Engineer: An arginine on one strand of the target meets a serine and two glutamates from the antibody's heavy chain. The target is a WYL domain-containing protein from Aneurinibacillus, possibly just one domain of it, and the binder is an Fv.

Target: MMNLFTYLGRTVEIIYLNGNGELSQRKIRLLSVKDGRIRAYCFKRRATRYFSVKNVLAMRPVNEKQVS

Starting design: VH: QVQLVQSGAEVKKPGSSVKVSCKASGYNILDYSIHWVRQAPGQGLEWIGWISAEEVMTEYNEKFKGKATITADESTNTAYMELSSLRSEDTAVYYCARNSAYTPFAYWGQGTLVTVSS VL: DIQMTQSPSTLSASVGDRVTITCRSSQSLLDSDGDNVLEWYQQKPGKAPKLLIYKASTLQSGVPARFSGSGSGTEFTLTISSLQPDDFATYYCFQTYDFSFTFGQGTKVEVK

Analyst: That is Arg49, flanked at the interface by Arg26 and Arg45. All structures and outcomes here are computed, so experiments might disagree. Numbering runs sequentially along each chain. Binder residues are marked heavy or light, and the rest are the target's.

Engineer: Heavy Ser52 hydrogen-bonds to Arg49, while heavy Phe105 has no steady target contact. What does heavy Ser52Asp/Phe105Leu do?

Analyst: The calculation strongly favors it, making it the parent sequence. Heavy Asp52 forms salt bridges with Arg45 and Arg49, while heavy Leu105 stays off the target. Placing a negative charge between two arginines probably explains the gain, though the substitutions are not separated.

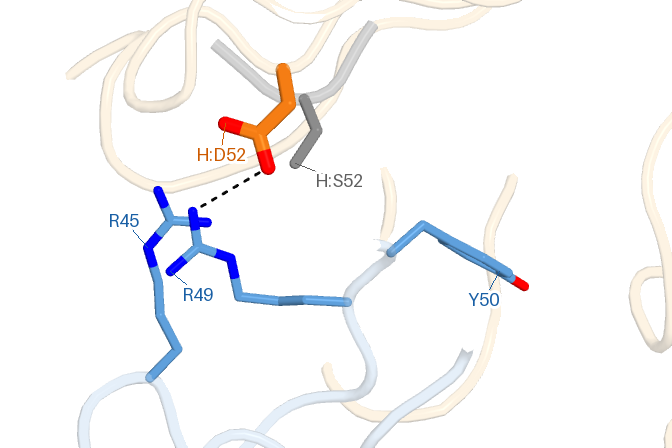
Heavy Ser52Asp near Arg45, Arg49 and Tyr50, with the old side chain gray, the new orange and the target blue. In every panel, a dashed line is a polar contact in that particular model; the text counts only contacts that most of the models share.

Engineer: And heavy Asp31Thr/Glu55Tyr/Val56Asn? Heavy Asp31 has a backbone bond to Arg45, heavy Glu55 pairs with Arg26 and Arg49, and heavy Val56 rests on Gly19.

Analyst: That mutant is disfavored. Heavy Tyr55 trades salt bridges for packing and a hydrogen bond, and heavy Asn56 still meets Gly19. Heavy Thr31 only grazes Arg45, which also loses its bridge to heavy Asp52. That looser hold may be the cost.

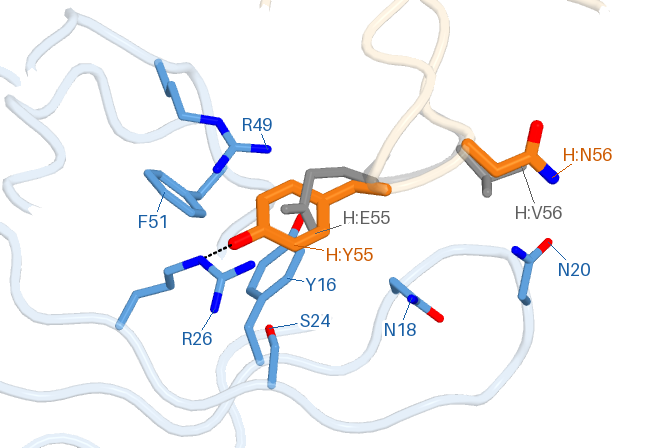
Heavy Glu55Tyr/Val56Asn beside Tyr16, Asn18, Arg26 and Arg49.

Engineer: What about heavy Asp52Glu with light Ser32Val/Phe101Leu? Heavy Asp52 bridges two arginines, light Ser32 bonds to the backbone of Gly9, Leu30 and Leu31, and light Phe101 contacts Tyr50.

Analyst: The calculation is indifferent, so the parent sequence stays. Heavy Glu52 loses Arg45 but bonds to Tyr50's backbone. Light Val32 replaces hydrogen bonds with packing on Leu8, Gly9 and Leu31, and light Leu101 skims Tyr50. Gains and losses may cancel.

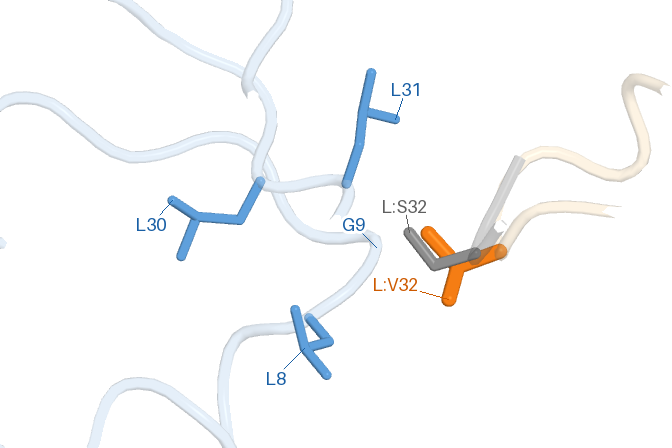
Light Ser32Val among Leu8, Gly9, Leu30 and Leu31.

Engineer: Light Tyr97 lies against the target's Ser32, and light Phe101 against Tyr50. How does light Tyr97Asn/Phe101Ile fare?

Analyst: It is disfavored. Light Asn97 hardly reaches the target, and light Ile101 loses Tyr50. The smaller side chains probably leave this surface less well covered.

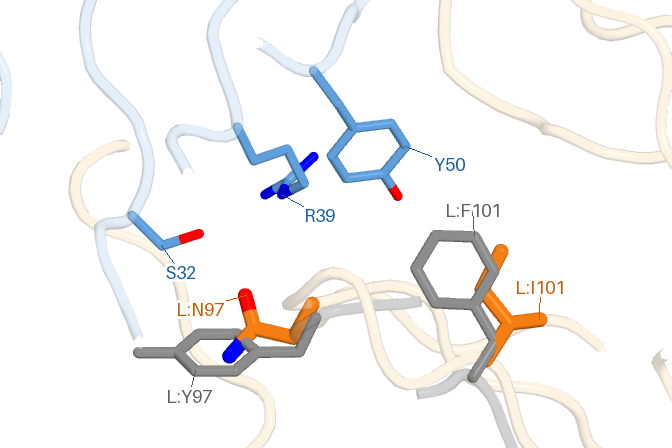
Light Tyr97Asn/Phe101Ile near the target's Ser32, Arg39 and Tyr50.

Engineer: Suppose the pair is light Tyr97Asn/Phe99Ser, where light Phe99 sits against Arg37 and Tyr50?

Analyst: The calculation disfavors this too. Light Asn97 hydrogen-bonds to the target's Ser32, but light Ser99 keeps only Arg37. One polar bond seems a poor exchange for two aromatic rings.

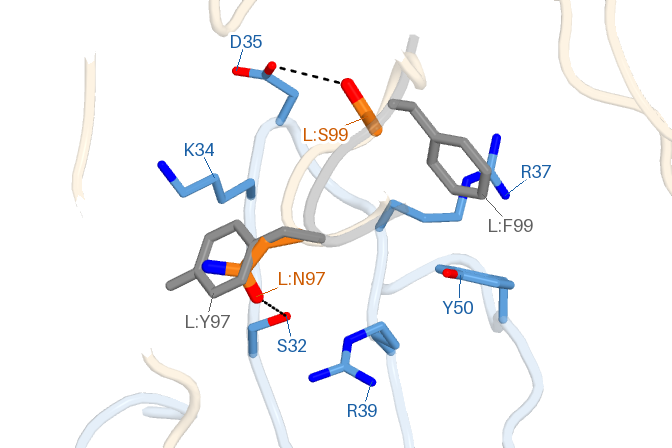
Light Tyr97Asn/Phe99Ser near the target's Ser32, Arg37 and Tyr50.

Engineer: Consider heavy Leu30Arg/Glu54Val with light Asp98Gly. Heavy Leu30 has a backbone bond to Arg45, heavy Glu54 pairs with Arg26, Arg45 and Arg49, and light Asp98 pairs with Lys34.

Analyst: This is disfavored by a wide margin. Heavy Val54 cannot form salt bridges, heavy Arg30 brings positive charge beside Arg45, and light Gly98 loses contact. Removing acid and adding base at the arginine cluster is the likely problem.

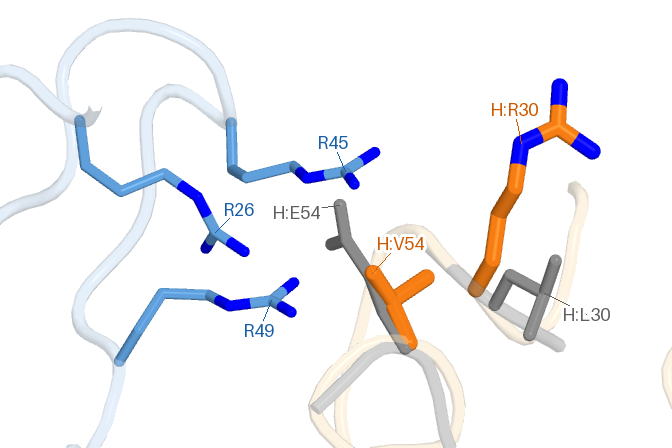
Heavy Leu30Arg/Glu54Val around Arg26, Arg45 and Arg49.

Engineer: What of heavy Val56Leu/Tyr102Gly with light Ser32Thr? Heavy Val56 touches Gly19, heavy Tyr102 meets Tyr41, and light Ser32 bonds to the target's backbone.

Analyst: The parent sequence is favored over it. Heavy Leu56 adds Asn20, but heavy Gly102 has no ring to offer Tyr41, and light Thr32 only brushes its partners. Either loss could matter, and glycine may also loosen the loop.

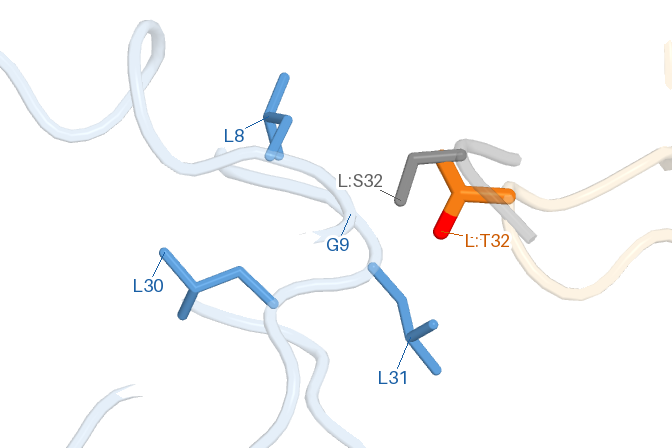
Light Ser32Thr beside Leu8, Gly9, Leu30 and Leu31.

Engineer: Heavy Glu55 leans on Tyr16 as well as pairing with Arg26 and Arg49, and heavy Asn99 scarcely reaches Thr48. What happens with heavy Glu55Asp/Asn99Gln?

Analyst: It is favored and becomes the parent sequence. Heavy Asp55 keeps both salt bridges and settles against Asn18. Heavy Gln99, one carbon longer than before, hydrogen-bonds to Thr48's backbone. That reach plausibly helps, though either substitution could contribute.

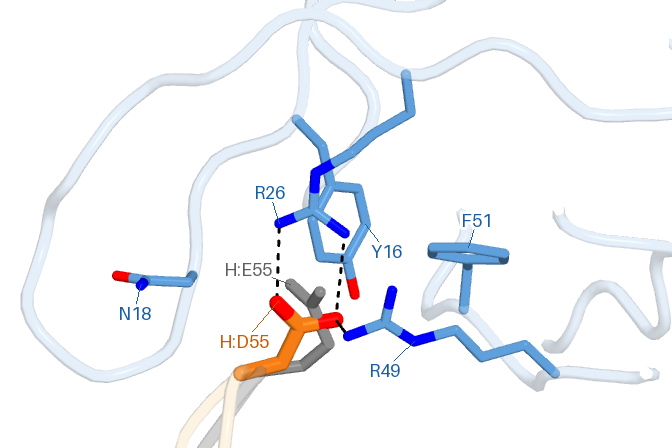
Heavy Glu55Asp with Tyr16, Asn18, Arg26 and Arg49.

Engineer: Take heavy Ser33Gly with light Thr96Val/Phe99Leu. Heavy Ser33 grazes Arg45, light Thr96 bonds to Tyr50 through its backbone, and light Phe99 covers Arg37 and Tyr50.

Analyst: It is neither favored nor disfavored, and is not kept. Heavy Gly33 gives up little, light Val96 retains the backbone bond, and light Leu99 covers both partners. Leucine apparently supplies enough hydrophobic surface here.

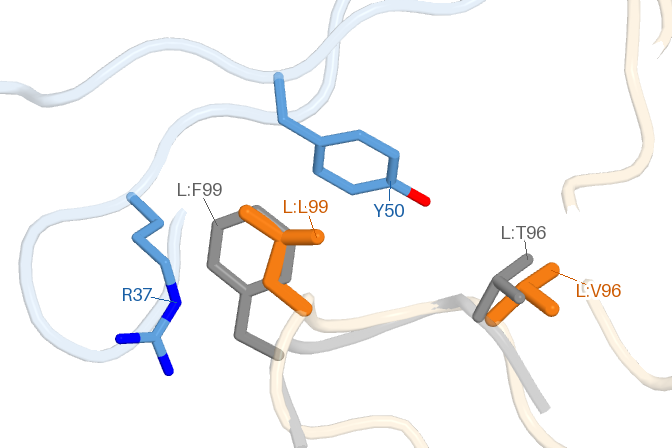
Light Thr96Val/Phe99Leu against Arg37 and Tyr50.

Engineer: Heavy Glu54 now pairs with Lys44, Arg45 and Arg49, and heavy Asp55 with Arg26 and Arg49. And heavy Glu54Lys/Asp55Glu?

Analyst: The calculation strongly disfavors it. Heavy Glu55 preserves its bridges, but heavy Lys54 sets a positive charge near Arg45, which loses heavy Asp52 as well. As with valine, losing the acid at heavy 54 looks costly, and repulsion may add to it.

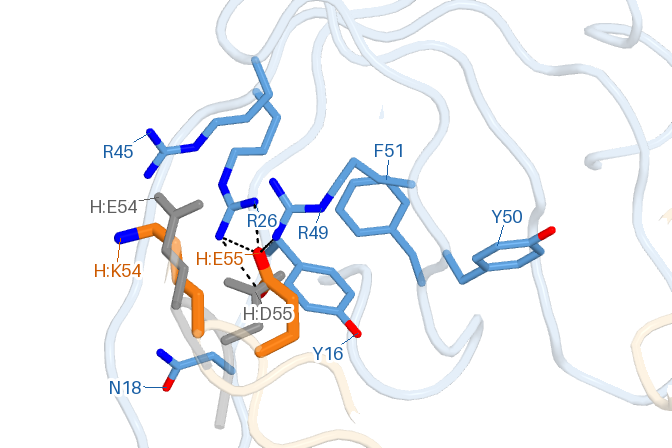
Heavy Glu54Lys/Asp55Glu facing Arg26, Arg45 and Arg49.

Engineer: How about heavy Asp52Glu/Asp55Glu? Both aspartates pair with Arg49, the first also with Arg45 and the second with Arg26.

Analyst: That is disfavored, despite the unchanged charge. Heavy Glu55 keeps its bridges, while heavy Glu52 leaves Arg45 for Tyr50's backbone. Aspartate's length may suit heavy 52 better, but the earlier mutant carrying heavy Glu52 broke even, and this one also undoes part of a favored pair.

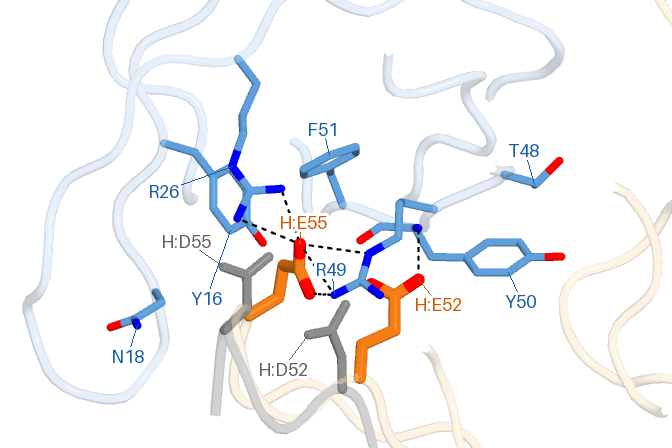
Heavy Asp52Glu/Asp55Glu near Arg26, Arg49 and Tyr50.

Engineer: What about heavy Leu30Glu with light Tyr97Glu? Heavy Leu30 bonds to Arg45 through its backbone, and light Tyr97 contacts the target's Ser32.

Analyst: The calculation sees little difference, so nothing carries forward. Heavy Glu30 makes the same backbone bond. Light Glu97 hydrogen-bonds to the target's Ser32 and pairs with Lys34, while heavy Tyr102 loses Tyr41. Extra acid is evidently not an automatic gain, even on a basic surface.

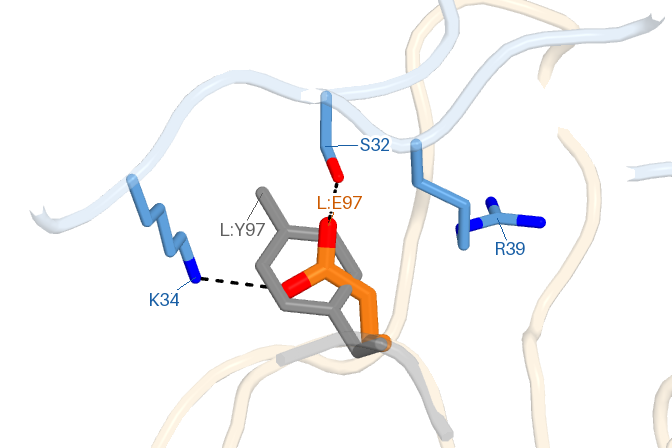
Light Tyr97Glu near the target's Ser32, Lys34 and Arg39.

Engineer: And heavy Leu30Phe/Asp52Trp, where both old residues engage Arg45 and the aspartate also holds Arg49?

Analyst: It is heavily disfavored. Heavy Trp52 lies against Arg49 without a salt bridge, heavy Phe30 hardly meets Arg45, and heavy Ala101 loses contacts with Ala47 and Thr48. A bulky neutral ring probably cannot replace a compact charge there.

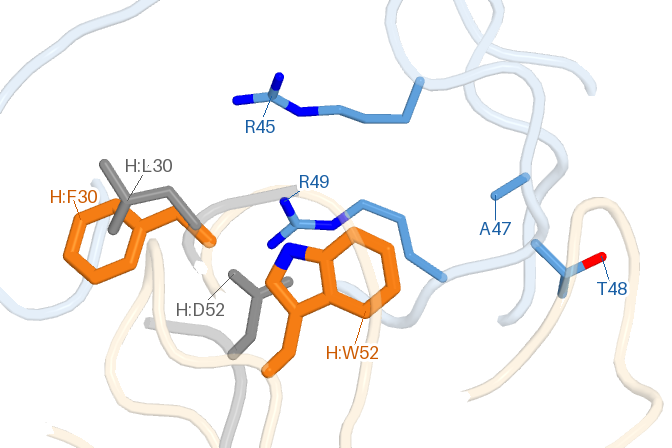
Heavy Leu30Phe/Asp52Trp around Arg45, Ala47, Thr48 and Arg49.

Engineer: Consider heavy Asp55Ile with light Tyr97Arg/Asp98Phe. Heavy Asp55 bridges Arg26 and Arg49, light Tyr97 contacts the target's Ser32, and light Asp98 pairs with Lys34 close to Asp35.

Analyst: The calculation favors it, and it is the new parent sequence. Heavy Ile55 nestles against Tyr16 and Phe51 and keeps the backbone bond to Gly19, while heavy Glu54 shifts from Lys44 and Arg45 to Arg26. Light Phe98 rests on Lys34 with no charge to repel Asp35, and light Arg97 makes only marginal contact. Hydrophobic packing and reduced repulsion may outweigh the lost bridges, but no single substitution can be credited.

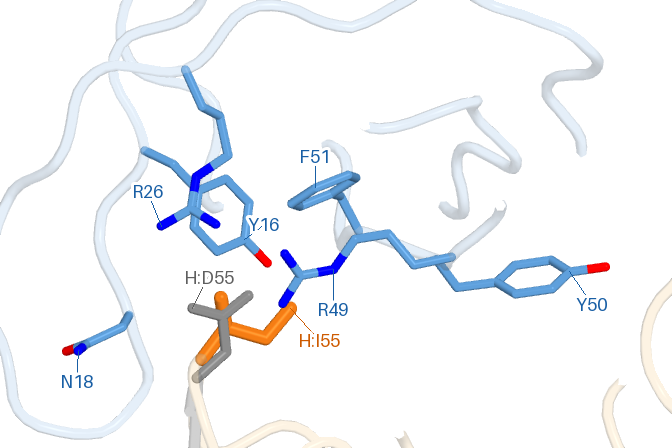
Heavy Asp55Ile with Tyr16, Arg26, Arg49 and Phe51.

Engineer: What of heavy Asp52Glu/Ala101Tyr with light Phe99Ile? Heavy Asp52 holds its two arginines, heavy Ala101 touches Ala47 and bonds to Thr48, and light Phe99 meets Arg37.

Analyst: This one is sharply disfavored. Heavy Glu52 again keeps only Arg49, and heavy Tyr101 loses Ala47 and one bond to Thr48. Light Ile99 touches Arg37 and Tyr50. Tyrosine may be too large where the heavy loop runs along the target's strand.

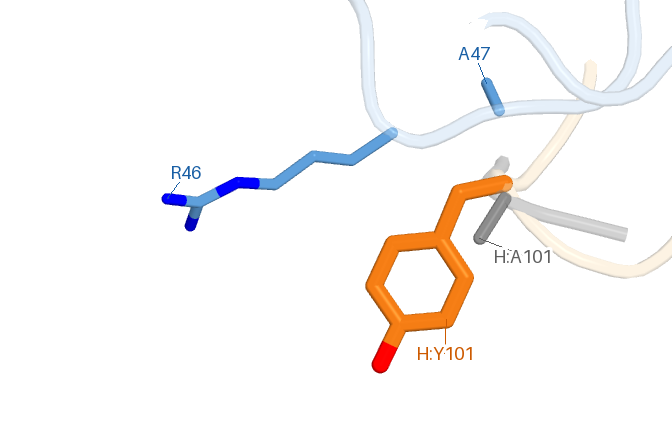
Heavy Ala101Tyr beside Arg46 and Ala47.

Engineer: Light Asp31 pairs with Arg39, light Asp33 with Arg29, and heavy Asp52 with Arg45 and Arg49. How does heavy Asp52Phe with light Asp31Phe/Asp33Glu fare?

Analyst: The calculation strongly disfavors it, and the binder shifts on the target. Heavy Phe52 lies on Arg49 and Tyr50, light Phe31 on Gly9 and Leu31, and light Glu33 loses contact. Breaking salt bridges on both chains probably unsettles the fit.

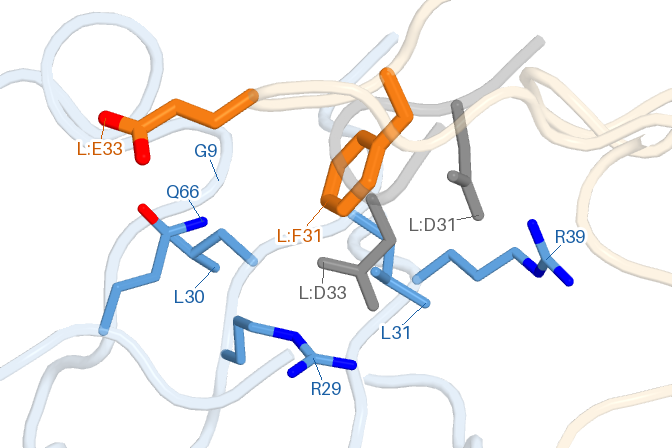
Light Asp31Phe/Asp33Glu near Gly9, Arg29, Leu31 and Arg39.

Engineer: And heavy Gln99Tyr/Ala101Asp with light Phe99Trp? Heavy Gln99 bonds to Arg45 and Thr48, heavy Ala101 fits against Ala47 and Thr48, and light Phe99 touches Arg37.

Analyst: It is disfavored, by a lot. Heavy Asp101 still bonds to Thr48, but through its side chain, and light Trp99 adds Tyr50. Heavy Tyr99 loses contact, and heavy Tyr102 leaves Tyr41 and Thr48. The heavy loop probably loses its close fit along the strand.

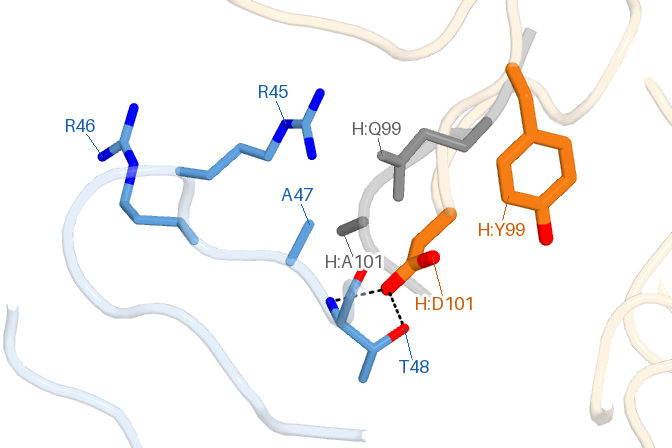
Heavy Gln99Tyr/Ala101Asp along Arg45, Arg46, Ala47 and Thr48.

Engineer: Which design comes out best overall?

Analyst: The one carrying heavy Ser52Asp/Glu55Ile/Asn99Gln/Phe105Leu and light Tyr97Arg/Asp98Phe. The calculation favors it far above the start and predicts its interface with confidence.

Final design: VH: QVQLVQSGAEVKKPGSSVKVSCKASGYNILDYSIHWVRQAPGQGLEWIGWIDAEIVMTEYNEKFKGKATITADESTNTAYMELSSLRSEDTAVYYCARQSAYTPLAYWGQGTLVTVSS VL: DIQMTQSPSTLSASVGDRVTITCRSSQSLLDSDGDNVLEWYQQKPGKAPKLLIYKASTLQSGVPARFSGSGSGTEFTLTISSLQPDDFATYYCFQTRFFSFTFGQGTKVEVK

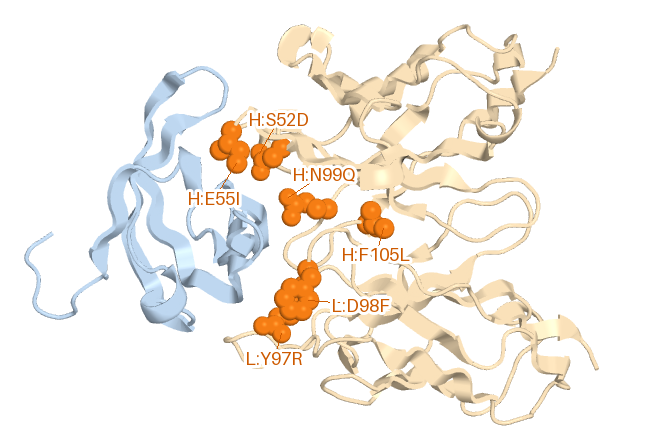
The final complex, with the target pale blue, the binder pale orange and side chains that differ from the start as orange spheres.

Engineer: So what does this target want from a binder?

Analyst: The predictions favor acids facing Arg26, Arg45 and Arg49, with aspartate at heavy 52 and glutamate at heavy 54. Heavy 55 can instead be isoleucine, lying against Tyr16 and Phe51. Along Ala47 and Thr48, they favor glutamine at heavy 99 and a small alanine at heavy 101, with heavy Tyr102 reaching Tyr41.

On the light chain, the favored design keeps Asp31 and Asp33 opposite the target's Arg39 and Arg29, and hydrophobic side chains at 98, 99 and 101 against Lys34, Arg37 and Tyr50.

The predictions argue against positive charge beside Arg45, aromatic rings at heavy 52, 99 or 101, and replacing the light chain's contact rings with small polar groups. Because substitutions always come in groups, each of these preferences is an inference.